User: How can a minibinder grip a site made of exposed backbone, small residues, acidic side chains and a few aromatic rings? The target is a bacterial nuclear transport factor 2 family protein.

Target sequence: MNKINLMDYEEIVKVANLYLEGCQKGDSSIMKPAFHKNATINGEPIQNLFDGADEAGATNSTGRVDVLEVNNDIAVIRVTMENYFGADYVDLHMLKKFNDGWKIVAKVFTDNK

Starting binder: SRETTMRALEILIQIIDAFLRGEDVEVDLEGLTESMQQFLKQIQENARKANAAGDQDRIRKLSGFFLRHFERVFMR

Folding the sequences together gives this model.
């Protein structure tokens, strides 16, 4: 296991929380800073997530972040979301640390039946 | 059940039709799954906010999302 410094951990969780808050409030402007501009969602452009959040509006979803791996400038997290408009989801997010901080470069998700 | 899913869809359509006319509707959610009730309550809240603001473009966008989300989540 490589050494995970506290600052990287805290920044990764902060990035994930921007995503969760953006979903909860239905406001892509909140979540956009968490994502690389060329990020993907299930192999599609990340803009689909932003458009979907803005279309949906607010929801009473709750979320949990589990940091699965941090290795130098790459990371993987699991995000679990409940009650997103009555549905539950599990995401895996791949992150990379760029010059301006940690960013999500890919989200893959499935419903959590 | 298919019957429960179709009933939830009928209620969703009632909500959408009412809000597209600038109206609201009382719906009976009894017997629907918890997920369906959470969904329908949330979409009513969002549509009511848009209706109070007089924002018809918002109601049209919400209606599109509501139908796609229902299909994706409840009509498997």
């Amino acid at each position: 296991m490589n050494k995970i410094n506290l600052m990287d951990y805290e920044e990764i969780v902060k990035v994930a929380n921007l995503y969760l808050e953006g979903c909860q409030k239905g406001d892509s402007s909140i979540m956009k800073p968490a994502f690389h501009k060329n990020a993907t969602i299930n192999g599609e452009p990340i803009q689909n997530l932003f458009d979907g959040a803005d279309e949906a509006g607010a929801t009473n979803s709750t979320g949990r972040v589990d940091v699965l791996e941090v290795n130098n400038d790459i990371a993987v997290i699991r995000v679990t979301m409940e009650n997103y408009f009555g549905a539950d989801y599990v995401d895996l997010h791949m992150l990379k640390k760029f010059n301006d901080g940690w960013k999500i470069v890919a989200k893959v998700f499935t419903d959590n039946k | 059940s298919r019957e429960t899913t179709m009933r939830a869809l009928e209620i969703l359509i009632q909500i959408i039709d009412a809000f597209l006319r600038g109206e609201d509707v009382e719906v009976d959610l009894e017997g629907l799954t918890e997920s369906m009730q959470q969904f329908l309550k949330q979409i009513q809240e969002n549509a009511r906010k848009a209706n109070a603001a007089g924002d018809q473009d918002r109601i049209r966008k919400l209606s599109g999302f509501f139908l796609r989300h229902f299909e994706r989540v409840f009509m498997r």

Reply: It has to replace the water around the backbone groups it covers while fitting nonpolar side chains against the rings. The starting binder presents its second and third helices, mainly to target residues Asp54 to Asn60 and Asn83 to Ala87. Every verdict on binding, like every structure here, comes from a computed interface rather than a measurement. Each design is compared with the template, meaning the best design so far.

User: What does Ser35Asn/Phe65Ile do to the starting binder?

Reply: Binder Ser35 hydrogen-bonds to the backbone of target Gly86, and Phe65 rests on target Glu55, Ala56 and Phe85. The pair is predicted to weaken binding greatly. No reliable bound arrangement emerges, so contacts cannot show which mutation is responsible.

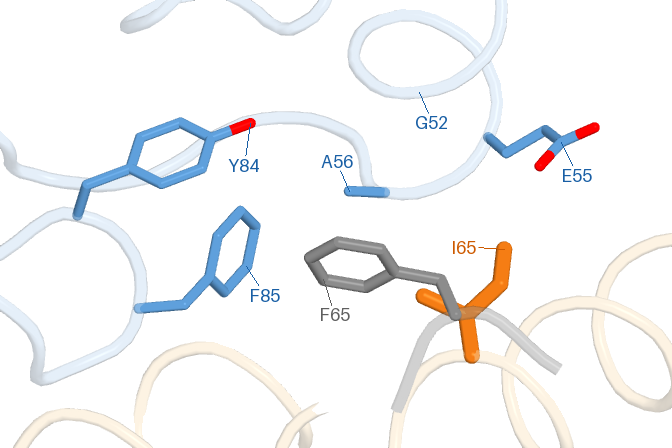
Phe65Ile near target Glu55, Ala56 and Phe85, with the old side chain gray, the new one orange and target residues blue. These views use one predicted model apiece and draw its polar contacts as dashes; the text goes by what most predictions agree on, which may be fewer bonds.

User: And Gln38Leu/Phe66Ile?

Reply: Binder Gln38 lies against target Asn83, while Phe66 grazes target Ala56. Predicted affinity is about the same, and the template stays. Leu38 still meets Asn83, and Ile66 has no lasting contact. Elsewhere, added packing on the target's rings may offset a lost hydrogen bond from binder Gln42.

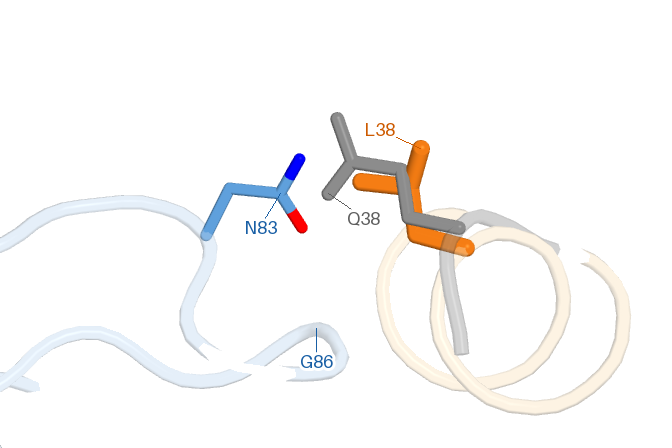
Gln38Leu beside target Asn83 and Gly86.

User: What about Phe65Tyr/His69Asn?

Reply: Both sit on helix 3 and touch target Phe85. His69 also bonds to that residue's backbone and contacts target Tyr84. This design is a far poorer predicted binder. Tyr65 reaches target Gly52 but leaves Phe85, and Asn69 makes no stable contact. A looser hold on Phe85 is the likely cause, though either mutation could contribute.

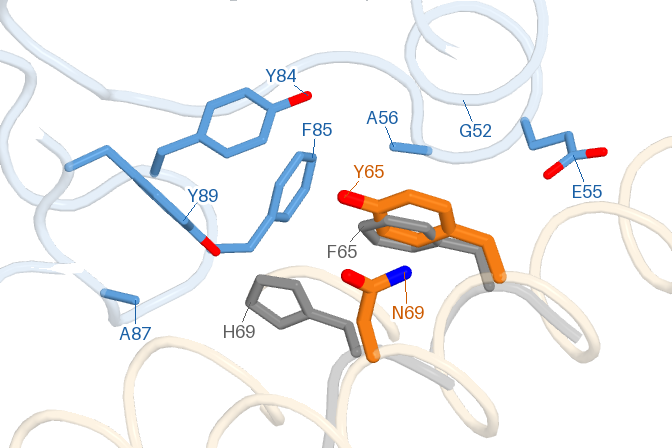
Phe65Tyr/His69Asn with target Gly52, Glu55, Ala56, Tyr84 and Phe85.

User: How does Gln44Leu/Phe65Trp fare?

Reply: Binder Gln44 has no consistent target partner, whereas Phe65 spans target Glu55, Ala56 and Phe85. Predicted affinity rises, and both mutations enter the template. Trp65 keeps those contacts and adds target Gly52 and Tyr84, while Leu44 stays out of contact. The larger indole ring plausibly bridges the two target stretches more fully, although its effect is not isolated.

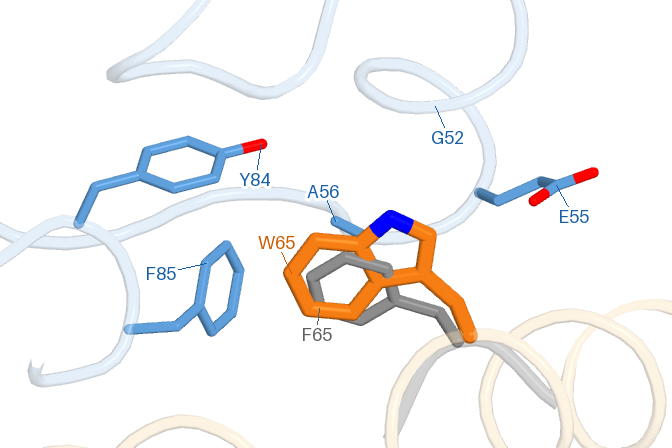
Phe65Trp among target Gly52, Glu55, Ala56, Tyr84 and Phe85.

User: What happens with Gln42Phe/Lys61Ser?

Reply: Gln42, on helix 2, hydrogen-bonds to the backbone of target Ala58 and Asn60 and leans on Thr59 and Phe85. Binder Lys61 only brushes target Glu55. The change is predicted to impair binding severely, and the binder cannot be placed with confidence. Phenylalanine cannot form glutamine's side-chain hydrogen bonds, which may be the reason.

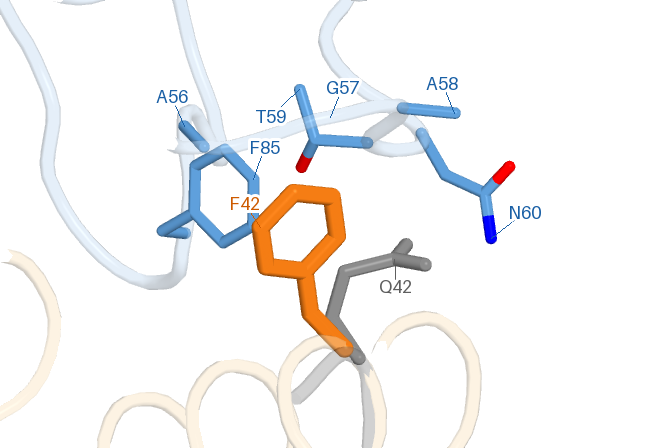
Gln42Phe overlaid on the template's pose, near target Ala58, Thr59, Asn60 and Phe85.

User: And Arg58Lys by itself?

Reply: Arg58, on helix 3, hydrogen-bonds to the backbone of target Asp54 and Glu55, near the end of a target helix. Predicted binding is essentially unchanged, so the template keeps arginine. Lysine makes the same bonds, suggesting that another donor can serve here.

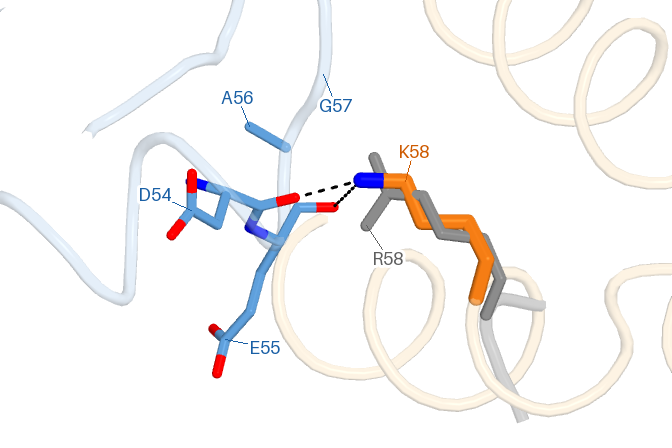
Arg58Lys beside target Asp54 and Glu55.

User: What does Asn46Lys/His69Leu do?

Reply: Both original side chains bond to target backbone, Asn46 at Ala56 and Ala58, and His69 at Phe85. Predicted affinity falls sharply. There is no dependable pose to inspect, but disturbing a polar anchor on each binder helix could account for the drop.

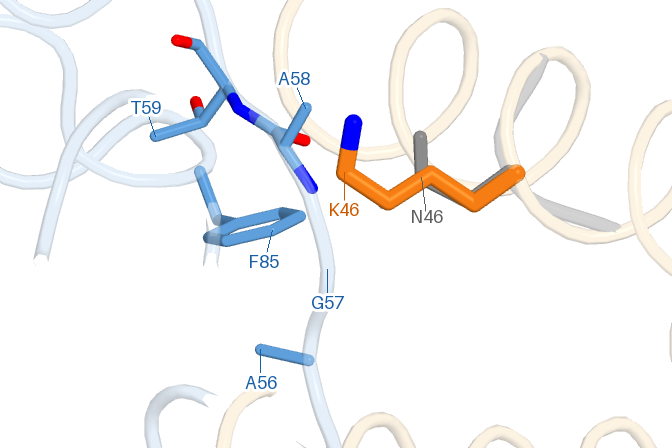
Asn46Lys overlaid on the template's pose, near target Ala56, Gly57 and Ala58.

User: How about Phe39Tyr?

Reply: Phe39, on helix 2, sits against target Phe85. The tyrosine version is a much poorer predicted binder. It still touches Phe85, so the contacts do not explain the result. Perhaps the added hydroxyl is crowded, or buried without a partner.

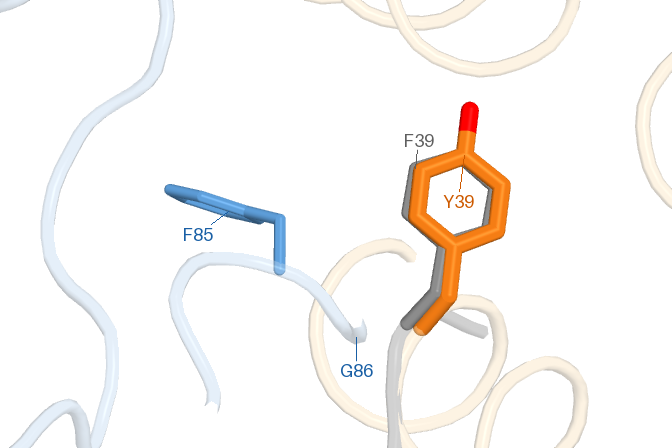
Phe39Tyr beside target Phe85 and Gly86.

User: What comes of Arg58Lys/His69Met?

Reply: Binder Arg58 bonds to the target backbone at Asp54 and Glu55, and His69 both bonds to and rests on target Phe85. The combination is predicted to weaken binding. Lys58 keeps only the Asp54 bond, and Met69 leaves Phe85 for target Tyr89. Since Arg58Lys alone is neutral, losing the histidine is the likelier cause.

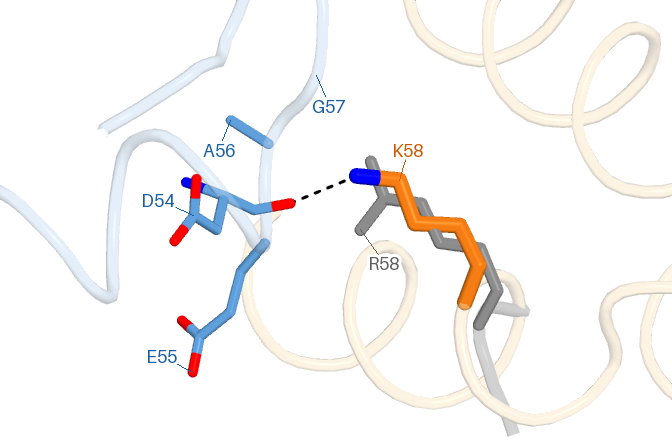
Arg58Lys with target Asp54, Glu55, Ala56 and Gly57.

User: And Gln38Glu?

Reply: Gln38, on helix 2, contacts target Asn83. Predicted affinity holds about level, and the mutation is not carried forward. Glu38 keeps the contact, so this spot appears to tolerate a negative charge on a side chain of similar shape.

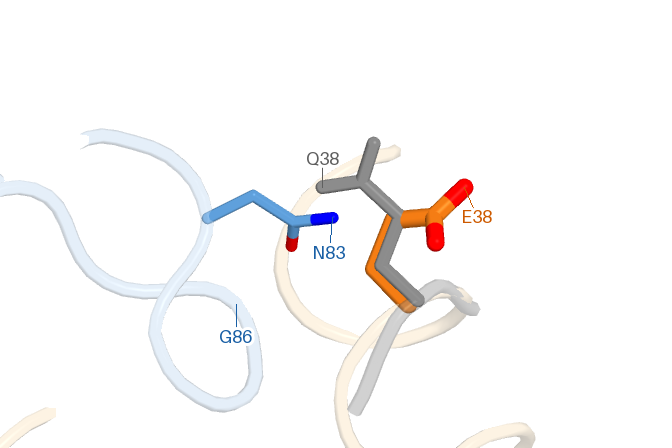
Gln38Glu next to target Asn83 and Gly86.

User: What about Gln42Leu?

Reply: Binder Gln42 combines backbone bonds to target Ala58 and Asn60 with packing against Thr59 and Phe85. With leucine, predicted affinity falls. That packing survives but the bonds vanish, which suggests that the amide supplies something nonpolar bulk cannot.

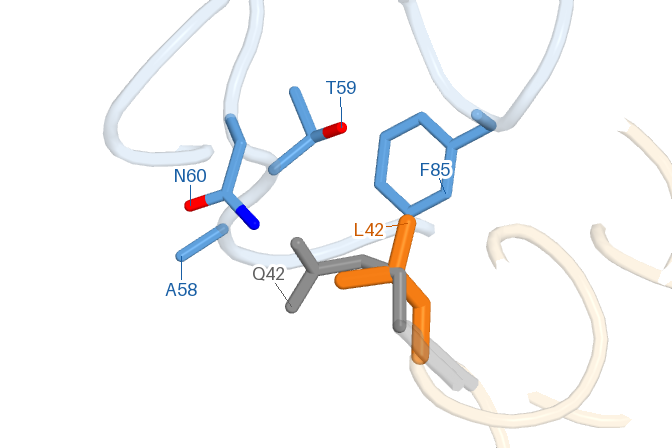
Gln42Leu among target Ala58, Thr59, Asn60 and Phe85.

User: How does Trp65Asn compare?

Reply: Binder Trp65 covers target Gly52, Glu55, Ala56, Tyr84 and Phe85. Replacing it is predicted to impair binding greatly. Asn65 reaches only Glu55 and Ala56, and binder Gln42 loses its bond to target Ala58. A small polar side chain apparently cannot span this surface, which supports a bridging role for the indole.

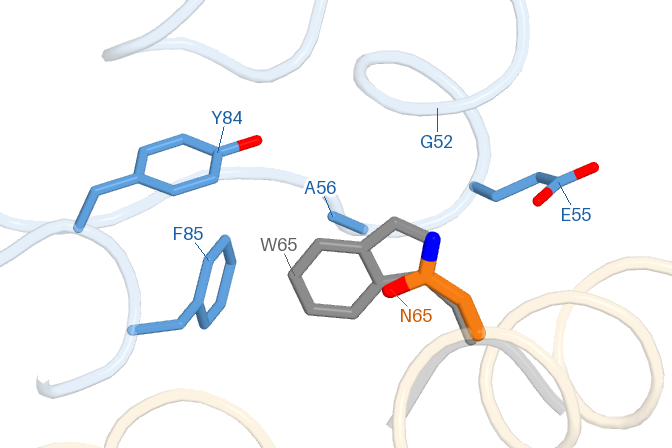
Trp65Asn with target Gly52, Glu55, Ala56, Tyr84 and Phe85.

User: What does Gln38Thr/Leu62Trp give?

Reply: Binder Gln38 meets target Asn83, and Leu62, on helix 3, fits against target Ala56. The result is a far poorer predicted binder. Thr38 shifts to target Gly86, Trp62 merely skims target Glu55, and binder Arg58 loses its bond to Glu55. Tryptophan may be too bulky for the space over Ala56, but the threonine could share the blame.

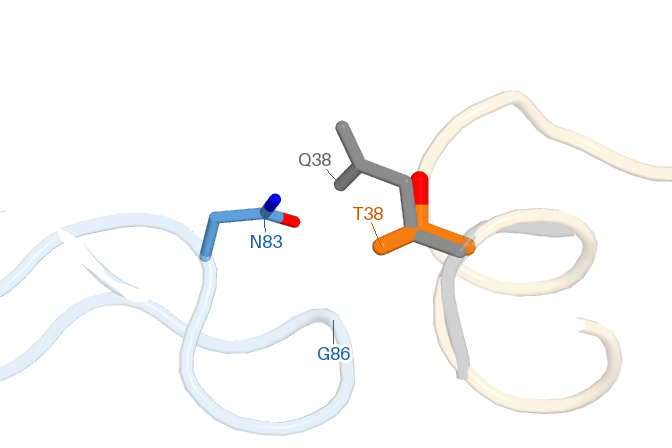
Gln38Thr near target Asn83 and Gly86.

User: And Arg68Ala/Val73Glu?

Reply: On helix 3, Arg68 forms a salt bridge with target Glu55, and Val73 touches target Ala87. Predicted binding hardly moves, and the template stands. Ala68 loses the bridge. Glu73 keeps the Ala87 contact and hydrogen-bonds to target Tyr89, but lies against the similarly charged target Asp111. Gains and losses may cancel, or neither position may matter much.

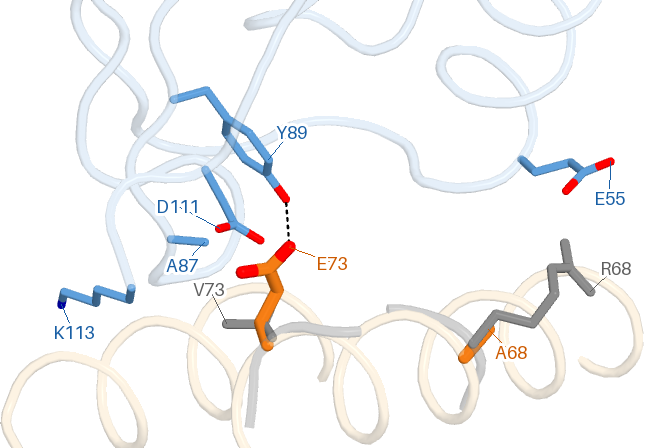
Arg68Ala/Val73Glu with target Glu55, Ala87, Tyr89 and Asp111.

User: What happens with Arg58Gln?

Reply: Binder Arg58 donates hydrogen bonds to the backbone of target Asp54 and Glu55. Glutamine is predicted to strengthen binding, and this design becomes the template. Gln58 preserves those bonds, and binder Lys61 now settles against Glu55. Positive charge seems unnecessary at position 58, and a shorter, neutral donor may let the helix sit more snugly.

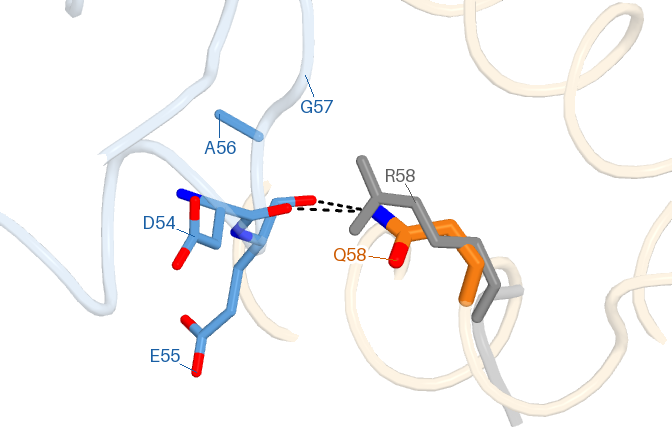
Arg58Gln beside target Asp54 and Glu55.

User: How about Phe39Arg/Gln42Phe?

Reply: Both original residues press against target Phe85, and Gln42 also bonds to the target's loop backbone. Predicted affinity falls steeply, with no trustworthy model of the complex. Placing a charge in a nonpolar contact and removing the amide could each be costly.

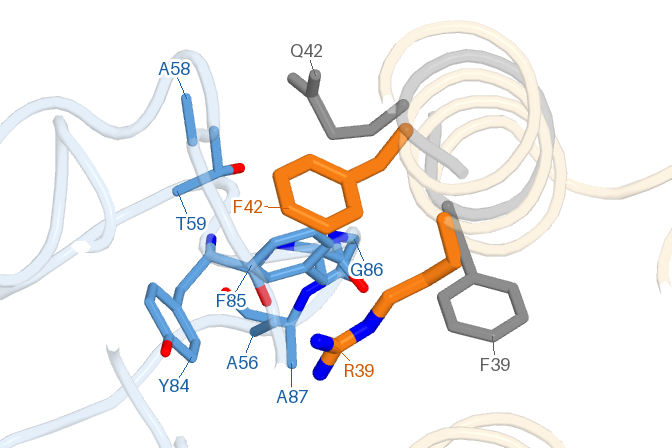
Phe39Arg/Gln42Phe overlaid on the template's pose, near target Ala58, Thr59 and Phe85.

User: And Gln42Phe alone?

Reply: The glutamine still holds the backbone of target Ala58 and Asn60 in this template. Its replacement is predicted to weaken binding drastically, and the binder's placement is again uncertain. This mutation therefore needs no partner to do harm. Leucine also lacks the amide yet costs less on the previous template, so the ring probably adds a problem of fit.

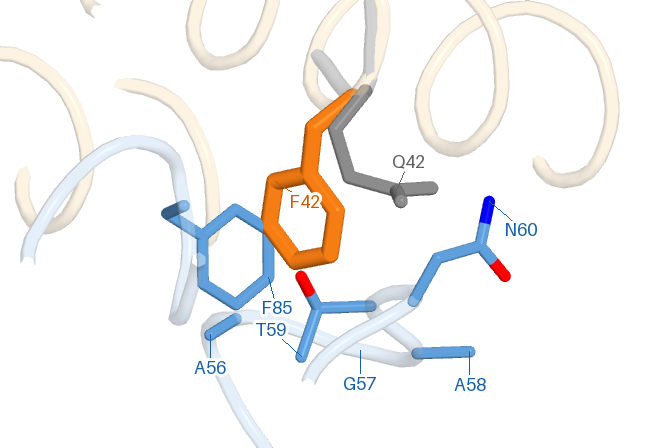
Gln42Phe overlaid on the template's pose, with target Ala58, Thr59, Asn60 and Phe85.

User: What does Phe39Leu/Phe66Ala do?

Reply: In the current template, both binder rings lie against target Phe85. The pair is predicted to improve binding, and both mutations are kept. Leu39 maintains the contact, Ala66 gives it up, and binder Ile43 now reaches Phe85. Less bulk may let the target ring nestle between the helices, though neither mutation can be credited separately.

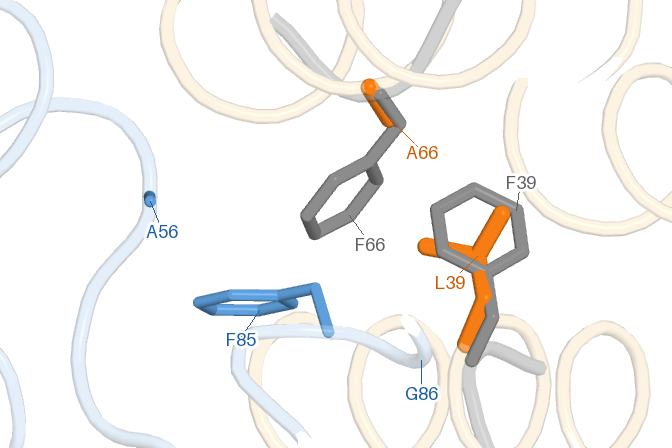
Phe39Leu/Phe66Ala with target Ala56, Phe85 and Gly86.

User: Which design is best overall?

Reply: The one carrying Phe39Leu/Gln44Leu/Arg58Gln/Phe65Trp/Phe66Ala. It is a far better predicted binder than the start, and its interface is modelled with confidence.

Its sequence: SRETTMRALEILIQIIDAFLRGEDVEVDLEGLTESMQQLLKQILENARKANAAGDQDQIRKLSGWALRHFERVFMR

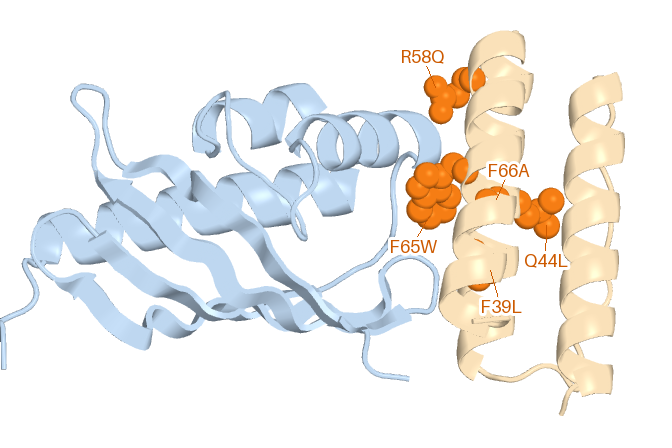
The whole final complex, with the target pale blue, the binder pale orange and side chains that differ from the start as orange spheres.

User: So what does this target want from a binder?

Reply: The predictions favor polar side chains that satisfy the target's exposed backbone. Binder Gln42, bonding to target Ala58 and Asn60, is the clearest case. At binder position 58, glutamine is preferred to a charged donor for target Asp54 and Glu55. Binder Ser35, Asn46 and His69 also bond to backbone and look worth keeping, although their evidence comes from paired mutations.

They also favor closely fitted nonpolar packing. That means a broad tryptophan at binder position 65, linking the target's helix to its Tyr84 and Phe85, and a modest leucine at binder position 62, over target Ala56. Binder Leu39 and Ile43 flank target Phe85, accompanied by a small alanine at binder position 66.

There appears to be more freedom at binder position 38, which accepts glutamate, and at 68 and 73, which tolerate a joint change. The predictions argue against nonpolar replacements at binder position 42, especially phenylalanine, against tyrosine at 39, and against a small polar residue at 65. Less directly, they also disfavor extra bulk at 62 and the loss of histidine at 69.